# Nanobody mutations at the interface with a Eubacterium HPt domain

The target was an HPt domain-containing protein from Eubacterium.

Target sequence: MNQKKMLMAGIDTCDGIQRFGGNKQLYEKFLYGFLSDPNYSIMLNAINKCDTSSAFQAAHALKGIAGNLSLIELYKNIVPLVELLRNNSTENVNFVLDPVKNSYKAIFDALSE

Starting nanobody, numbered sequentially along the chain: QWQLVESGGGLVQAGGSLRLSCTASGFTVSDLLMGWYRQTAGNEREWVALILTDGTILYADSVKGRFTISRDNAKNTVYLQMNSLKPEDTAVYYCTAIVFITPVTDETYWGQGTPVTVSS

In silico complex, binder last:
Amino acid sequence: MNQKKMLMAGIDTCDGIQRFGGNKQLYEKFLYGFLSDPNYSIMLNAINKCDTSSAFQAAHALKGIAGNLSLIELYKNIVPLVELLRNNSTENVNFVLDPVKNSYKAIFDALSE
Amino acid sequence: QWQLVESGGGLVQAGGSLRLSCTASGFTVSDLLMGWYRQTAGNEREWVALILTDGTILYADSVKGRFTISRDNAKNTVYLQMNSLKPEDTAVYYCTAIVFITPVTDETYWGQGTPVTVSS
Repeated sequence: MNQKKMLMAGIDTCDGIQRFGGNKQLYEKFLYGFLSDPNYSIMLNAINKCDTSSAFQAAHALKGIAGNLSLIELYKNIVPLVELLRNNSTENVNFVLDPVKNSYKAIFDALSE
Repeated sequence: QWQLVESGGGLVQAGGSLRLSCTASGFTVSDLLMGWYRQTAGNEREWVALILTDGTILYADSVKGRFTISRDNAKNTVYLQMNSLKPEDTAVYYCTAIVFITPVTDETYWGQGTPVTVSS
């Protein structure tokens, strides 16, 4: 796991390992487990259906995961999206959704290599 | 210590205008996600306008075209210019700040609220 490569993808592996009590192997297990997490897909599908309640729940869960794994760019970008969805709004969602998509893709690509 | 103080609320007739102000102390408004929320009796707070750290501005559909959020960094103040007010805009308006404590933790701060009443 290359620390510089991961940081360029928005993953602070140093902070992430610290959150796991210094257990690098446990952190890596959960970090790569992110590839199988369904919340991103659930969130996108719910937004497309204008189901703001389901979208909020998935986005809020994704924010929590990003915080636990130190996915710093995804965390920063998803905060305003969560706030819009908390208030049952999909207006202008693309302004806050596109950065979330970009940061998710960067993480997914880095972990898939 | 973090503090947000709102002002500018009051009673106004439909079609009128008000300018709300929110002055921050203890932090710089350009470093934060700032916004305005409102709350009617018996309901949850709903967002009205957000201004992101990069200057991106978002409005709720119900106020788009009528309300304008802006930021004055020299005065450490965020404004909400409310034009063409409707009775439905009657609420307590709250200034908010989302502060990133670390890159992966945040806290939300609220002002005390400023009441706005729009009479028909």

All structures and binding outcomes described here were predicted by computation, and none was measured.

## The CDR loops and the target helices

The first design combined L33V and V104L. Binder Leu33 had rested on target Pro80, and Val104 against target Gly67, Ser70, Ile72 and Tyr75. With both mutations, the binder was predicted to bind far less avidly than the starting design. No reliable pose emerged, and either change of shape could have spoiled the fit.

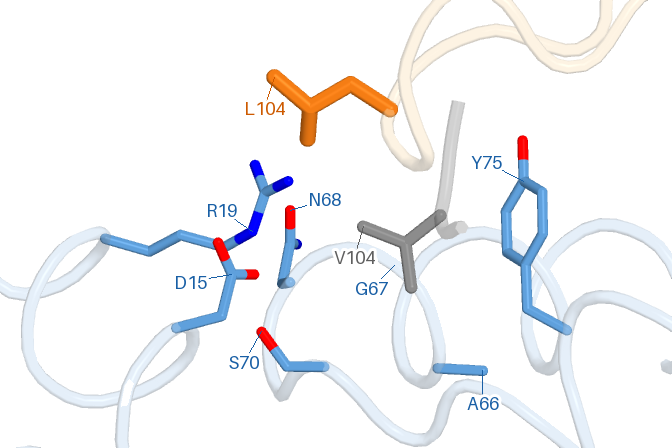
V104L overlaid on the earlier pose near target Gly67, Ser70 and Tyr75, with the old side chain gray, the new one orange and target residues blue. Here and below, any dashes link polar atoms that lie close in one sampled model; the description keeps to bonds found in a majority of the models.

T56N altered a CDR2 threonine with no steady target contact. The change was roughly neutral for predicted binding and was not kept. Asn56 only grazed target Phe95, probably adding little, and binder Lys64 lost its hydrogen bond to target Asn92.

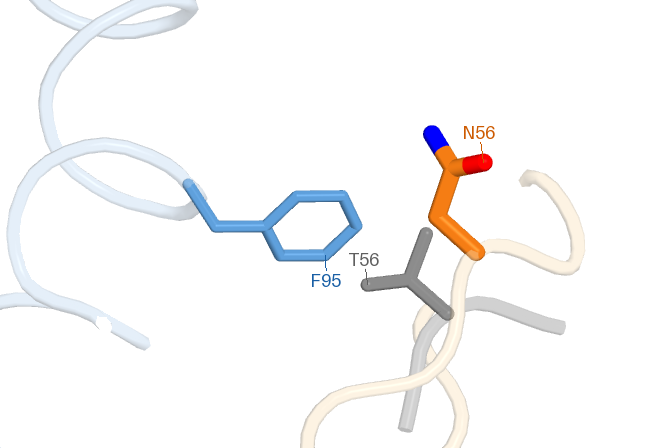
T56N beside target Phe95.

F100L replaced a CDR3 phenylalanine lying against target Tyr75, Lys76 and Val79. It improved modelled binding, and this design became the current lead. Leu100 retained the tyrosine and lysine contacts, while target Val79 met binder Leu32 and lost binder Ile98. Binder Asp106 also settled against target Tyr75, suggesting that the smaller side chain let its neighbours repack.

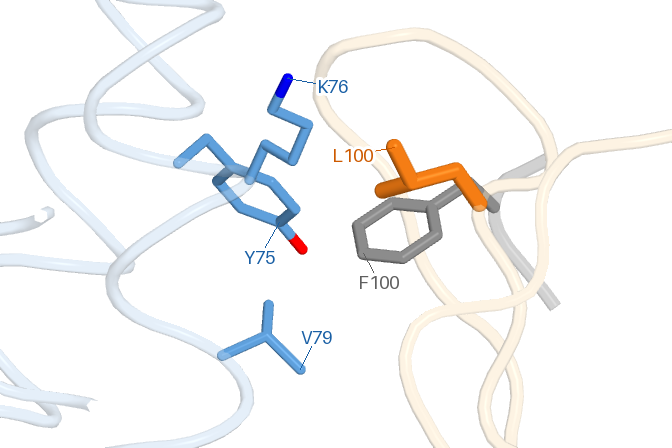
F100L with target Tyr75, Lys76 and Val79.

D54N and Y59N changed two CDR2 residues lacking steady target contacts. With both in place, the binder was expected to bind better, and they were carried forward. Asn54 remained free and Asn59 merely brushed target Glu91. Binder Trp47 gained a hydrogen bond to the target Glu83 backbone and binder Lys64 reached Glu91, although contacts with target Ser89 and Asn92 lapsed. The benefit seemed indirect and could not be assigned to either mutation.

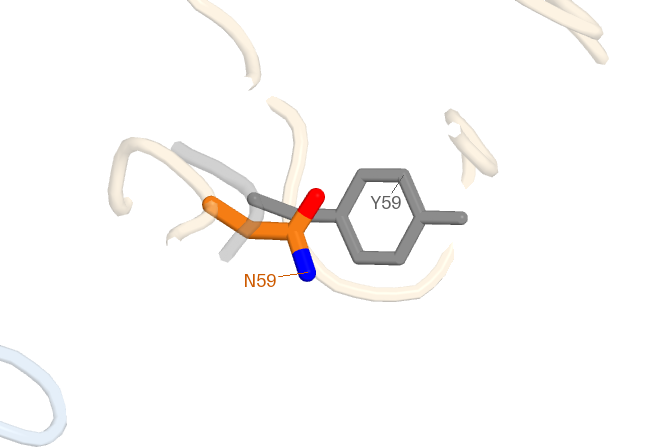
Y59N, with no target residue close enough to be drawn.

## CDR2 and the CDR3 contacts

L50K and T105W replaced residues lightly touching target Glu83 and Tyr75, respectively. The pair pushed predicted binding sharply downward, leaving no dependable pose. A partly buried lysine or an oversized tryptophan could have been responsible.

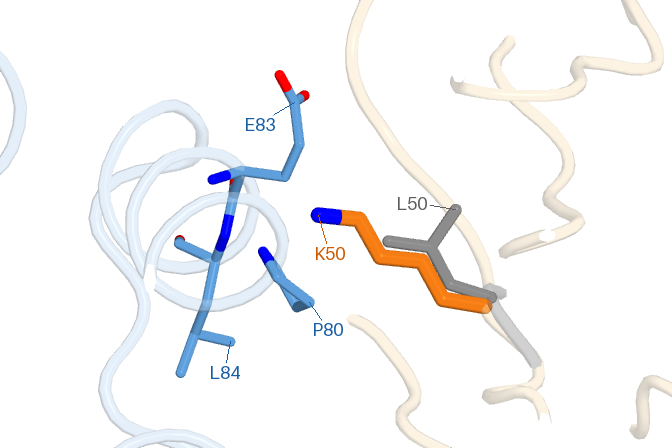
L50K overlaid on the earlier pose near target Pro80, Glu83 and Leu84.

T56I and T105L removed two threonines, the first now resting on target Phe95 and the second skimming target Tyr75. Against the current lead, this design ranked far lower for computed binding and could not be placed confidently. Added hydrophobicity was apparently no advantage, even beside aromatic residues.

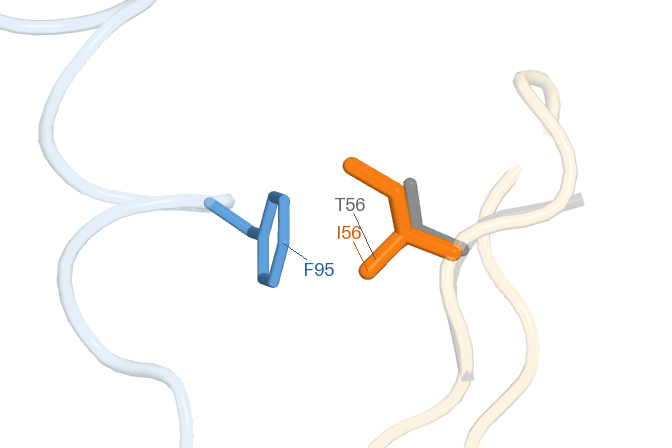
T56I beside target Phe95.

L58K was paired with T105Y. Leu58 had brushed target Glu91, Asn92 and Val96, and Thr105 target Tyr75. With these mutations, the binder was predicted to bind much less avidly, and its position was uncertain. Three designs enlarging Thr105 had now fared badly, hinting that a small residue suited it, though none isolated that mutation.

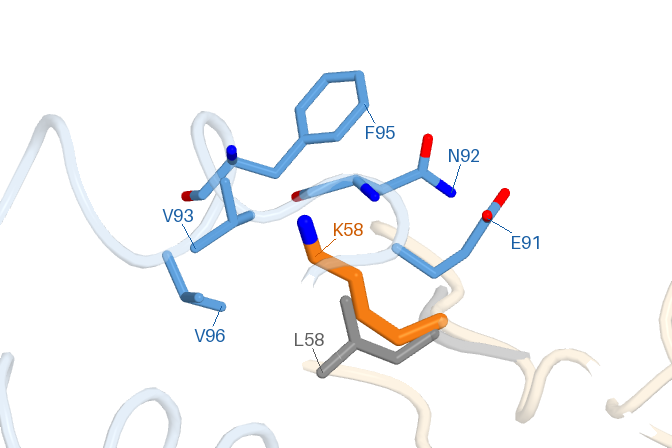
L58K overlaid on the earlier pose near target Glu91, Asn92 and Val96.

T56N returned alongside I57L, where Thr56 lay against target Phe95 and Ile57 grazed target Asn92. The change helped predicted binding, and this design became the current lead. Asn56 kept its contact, and Leu57 brushed both target residues. Binder Leu33 gained packing against target Glu83, and binder Leu58 against target Leu84, suggesting a better seated interface. T56N alone had been neutral, but in a different background, so the credit remained uncertain.

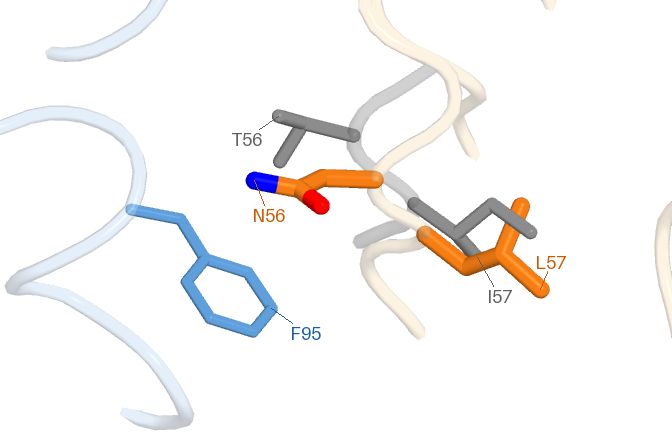
T56N and I57L near target Phe95.

I98L and P103S altered CDR3 residues resting on target Glu83 and Ile72, respectively. Together they greatly weakened modelled binding, and no trustworthy pose remained. Losing the proline ring or the beta-branched isoleucine may have loosened the loop.

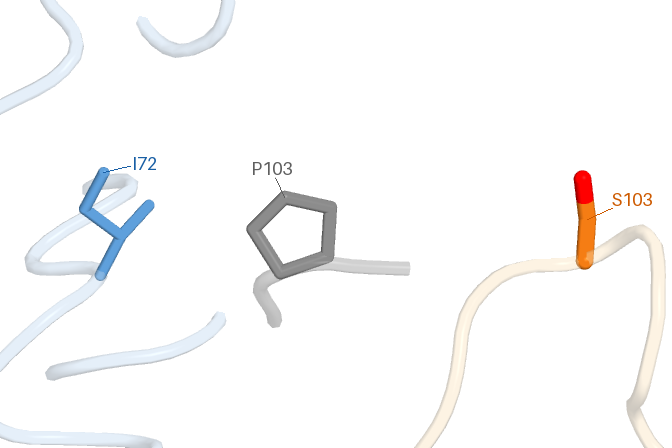
P103S overlaid on the earlier pose beside target Ile72.

T53W was combined with the reversion N56T. Thr53 had no steady partner, whereas Asn56 lay on target Phe95. With both in place, the binder was expected to bind worse. Trp53 reached target Lys76, Val79 and Pro80, and Thr56 still met Phe95. However, binder Leu32 lost Val79, and target Glu83 lost its packing with binder Leu33 and its hydrogen bond with binder Tyr37. The new contacts seemingly displaced more useful ones.

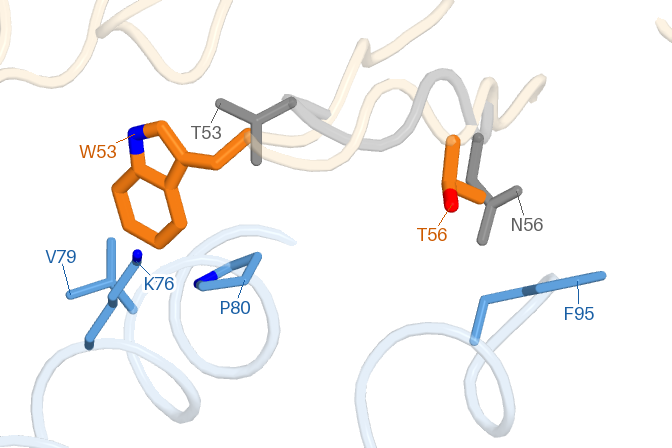
T53W and N56T with target Lys76, Val79, Pro80 and Phe95.

L58F and T105W introduced aromatic rings where Leu58 met target Leu84 and Thr105 grazed target Tyr75. They drove predicted binding steeply downward. No convincing pose was found, and crowding at either position was a possible cause.

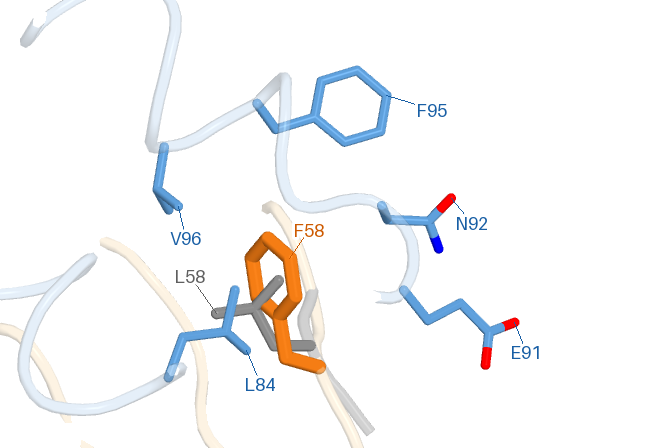
L58F among target Leu84, Glu91, Phe95 and Val96.

## The Tyr75 patch and the neighbouring surface

V104R and D106E changed two residues that both packed against and hydrogen-bonded to target Tyr75, with Asp106 also forming a salt bridge to target Lys63. Compared with the current lead, the design ranked far lower for computed binding and had no reliable pose. Arginine may have overfilled the valine's site, or the longer glutamate may have misplaced its charge.

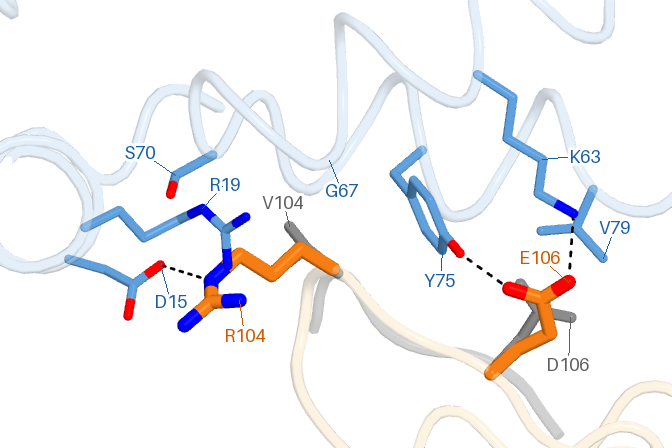
V104R and D106E with target Lys63, Gly67, Ser70 and Tyr75.

T102Y and D106M replaced a threonine skimming target Arg19 and the same salt-bridging aspartate. With this pair, the binder was predicted to bind far less avidly, and its placement was unresolved. Methionine could not supply the salt bridge, a likely cost, although the tyrosine may also have contributed.

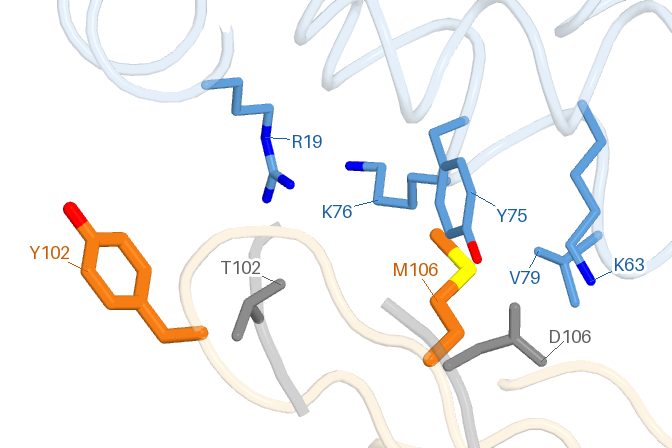
D106M and T102Y overlaid on the earlier pose near target Arg19, Lys63 and Tyr75.

L32W and L52R exchanged two leucines, the first against target Lys76 and Val79 and the second against target Pro80. The change badly hurt modelled binding and left no credible pose. Extra bulk or charge probably disturbed the close nonpolar packing along this helix.

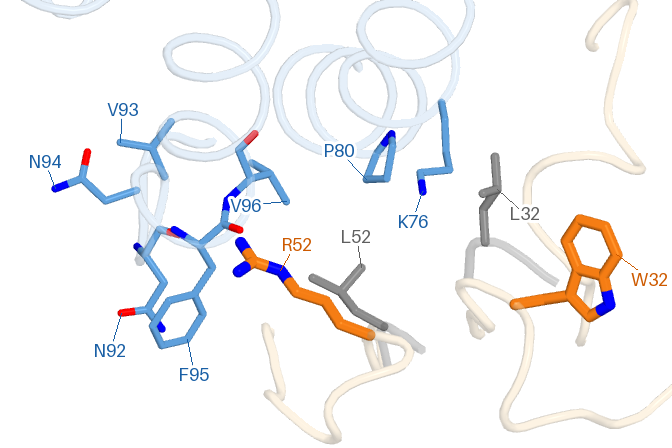
L32W and L52R overlaid on the earlier pose near target Lys76, Pro80 and Phe95.

N59Y accompanied V104Y. Asn59 had brushed target Glu91, while Val104 sat among target Gly67, Ser70, Ile72 and Tyr75. The mutations greatly weakened predicted binding. Tyr59 made no steady contact. Tyr104 kept Gly67, hydrogen-bonded to target Asp15 and reached target Arg19, but gave up the valine's other contacts, including the backbone hydrogen bond to Tyr75. Binder Leu33 also lost target Glu83. The ring at 104 appeared too large for the site, consistent with the leucine and arginine designs.

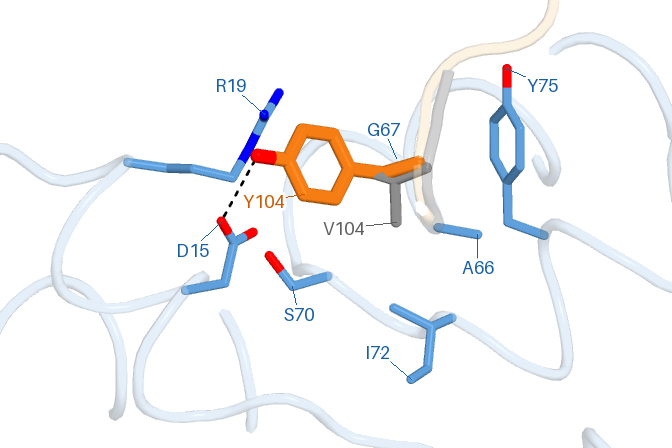
V104Y with target Asp15, Arg19, Gly67 and Tyr75.

L57F and L58W enlarged adjacent leucines, one grazing target Asn92 and Phe95 and the other resting on target Leu84. With both in place, the binder was expected to bind far worse. No dependable pose emerged, perhaps because CDR2 lacked room for the rings.

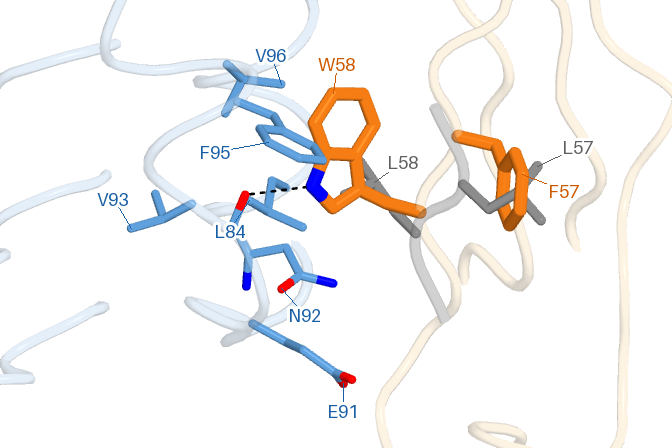
L58W and L57F near target Leu84, Asn92 and Phe95.

L33K and T102Q replaced a leucine lying on target Pro80 and Glu83 and a threonine just reaching target Arg19. They pushed computed binding far downward, with no secure placement. Lost nonpolar packing at position 33 was a plausible but unisolated cause.

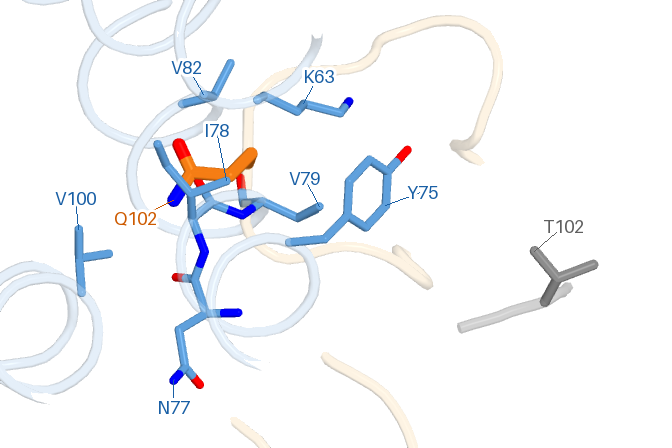
T102Q overlaid on the earlier pose near target Lys63, Tyr75 and Val79.

P103M changed only the proline resting on target Ile72. Against the current lead, it ranked far lower for predicted binding and gave no reliable pose. Because methionine is also nonpolar, the proline's shape or backbone constraint probably mattered, in keeping with the serine design.

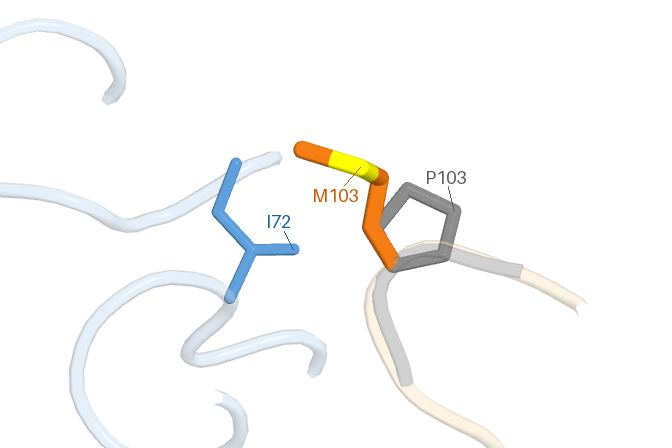
P103M beside target Ile72.

## The interface as a whole

The best design carried D54N, T56N, I57L, Y59N and F100L. It ranked far above the start for predicted binding, and its interface was modelled with confidence.

Final sequence: QWQLVESGGGLVQAGGSLRLSCTASGFTVSDLLMGWYRQTAGNEREWVALILTNGNLLNADSVKGRFTISRDNAKNTVYLQMNSLKPEDTAVYYCTAIVLITPVTDETYWGQGTPVTVSS

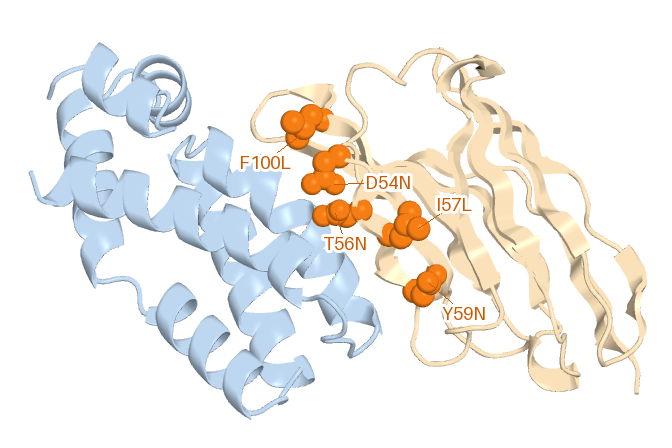
The final complex, with the target pale blue, the binder pale orange and side chains differing from the start as orange spheres.

The predictions favoured a compact CDR3 around target Tyr75: leucine over phenylalanine at 100, proline at 103, valine at 104, and aspartate at 106 to pair with target Lys63. Aliphatic binder residues at 32, 33, 52, 58 and 98 covered the target helix from Lys76 to Leu84. Framework Tyr37 and Trp47 hydrogen-bonded to target Glu83, while binder Asn56 met target Phe95 and binder Lys64 formed a salt bridge with target Glu91.

The predictions disfavoured replacing binder Pro103. They also disfavoured designs that enlarged Val104 or Thr105, altered Asp106, or put charges or large rings in place of the contacting leucines, although that evidence came only from paired mutations. Overall, they favoured modestly sized side chains that preserved the existing packing and polar contacts.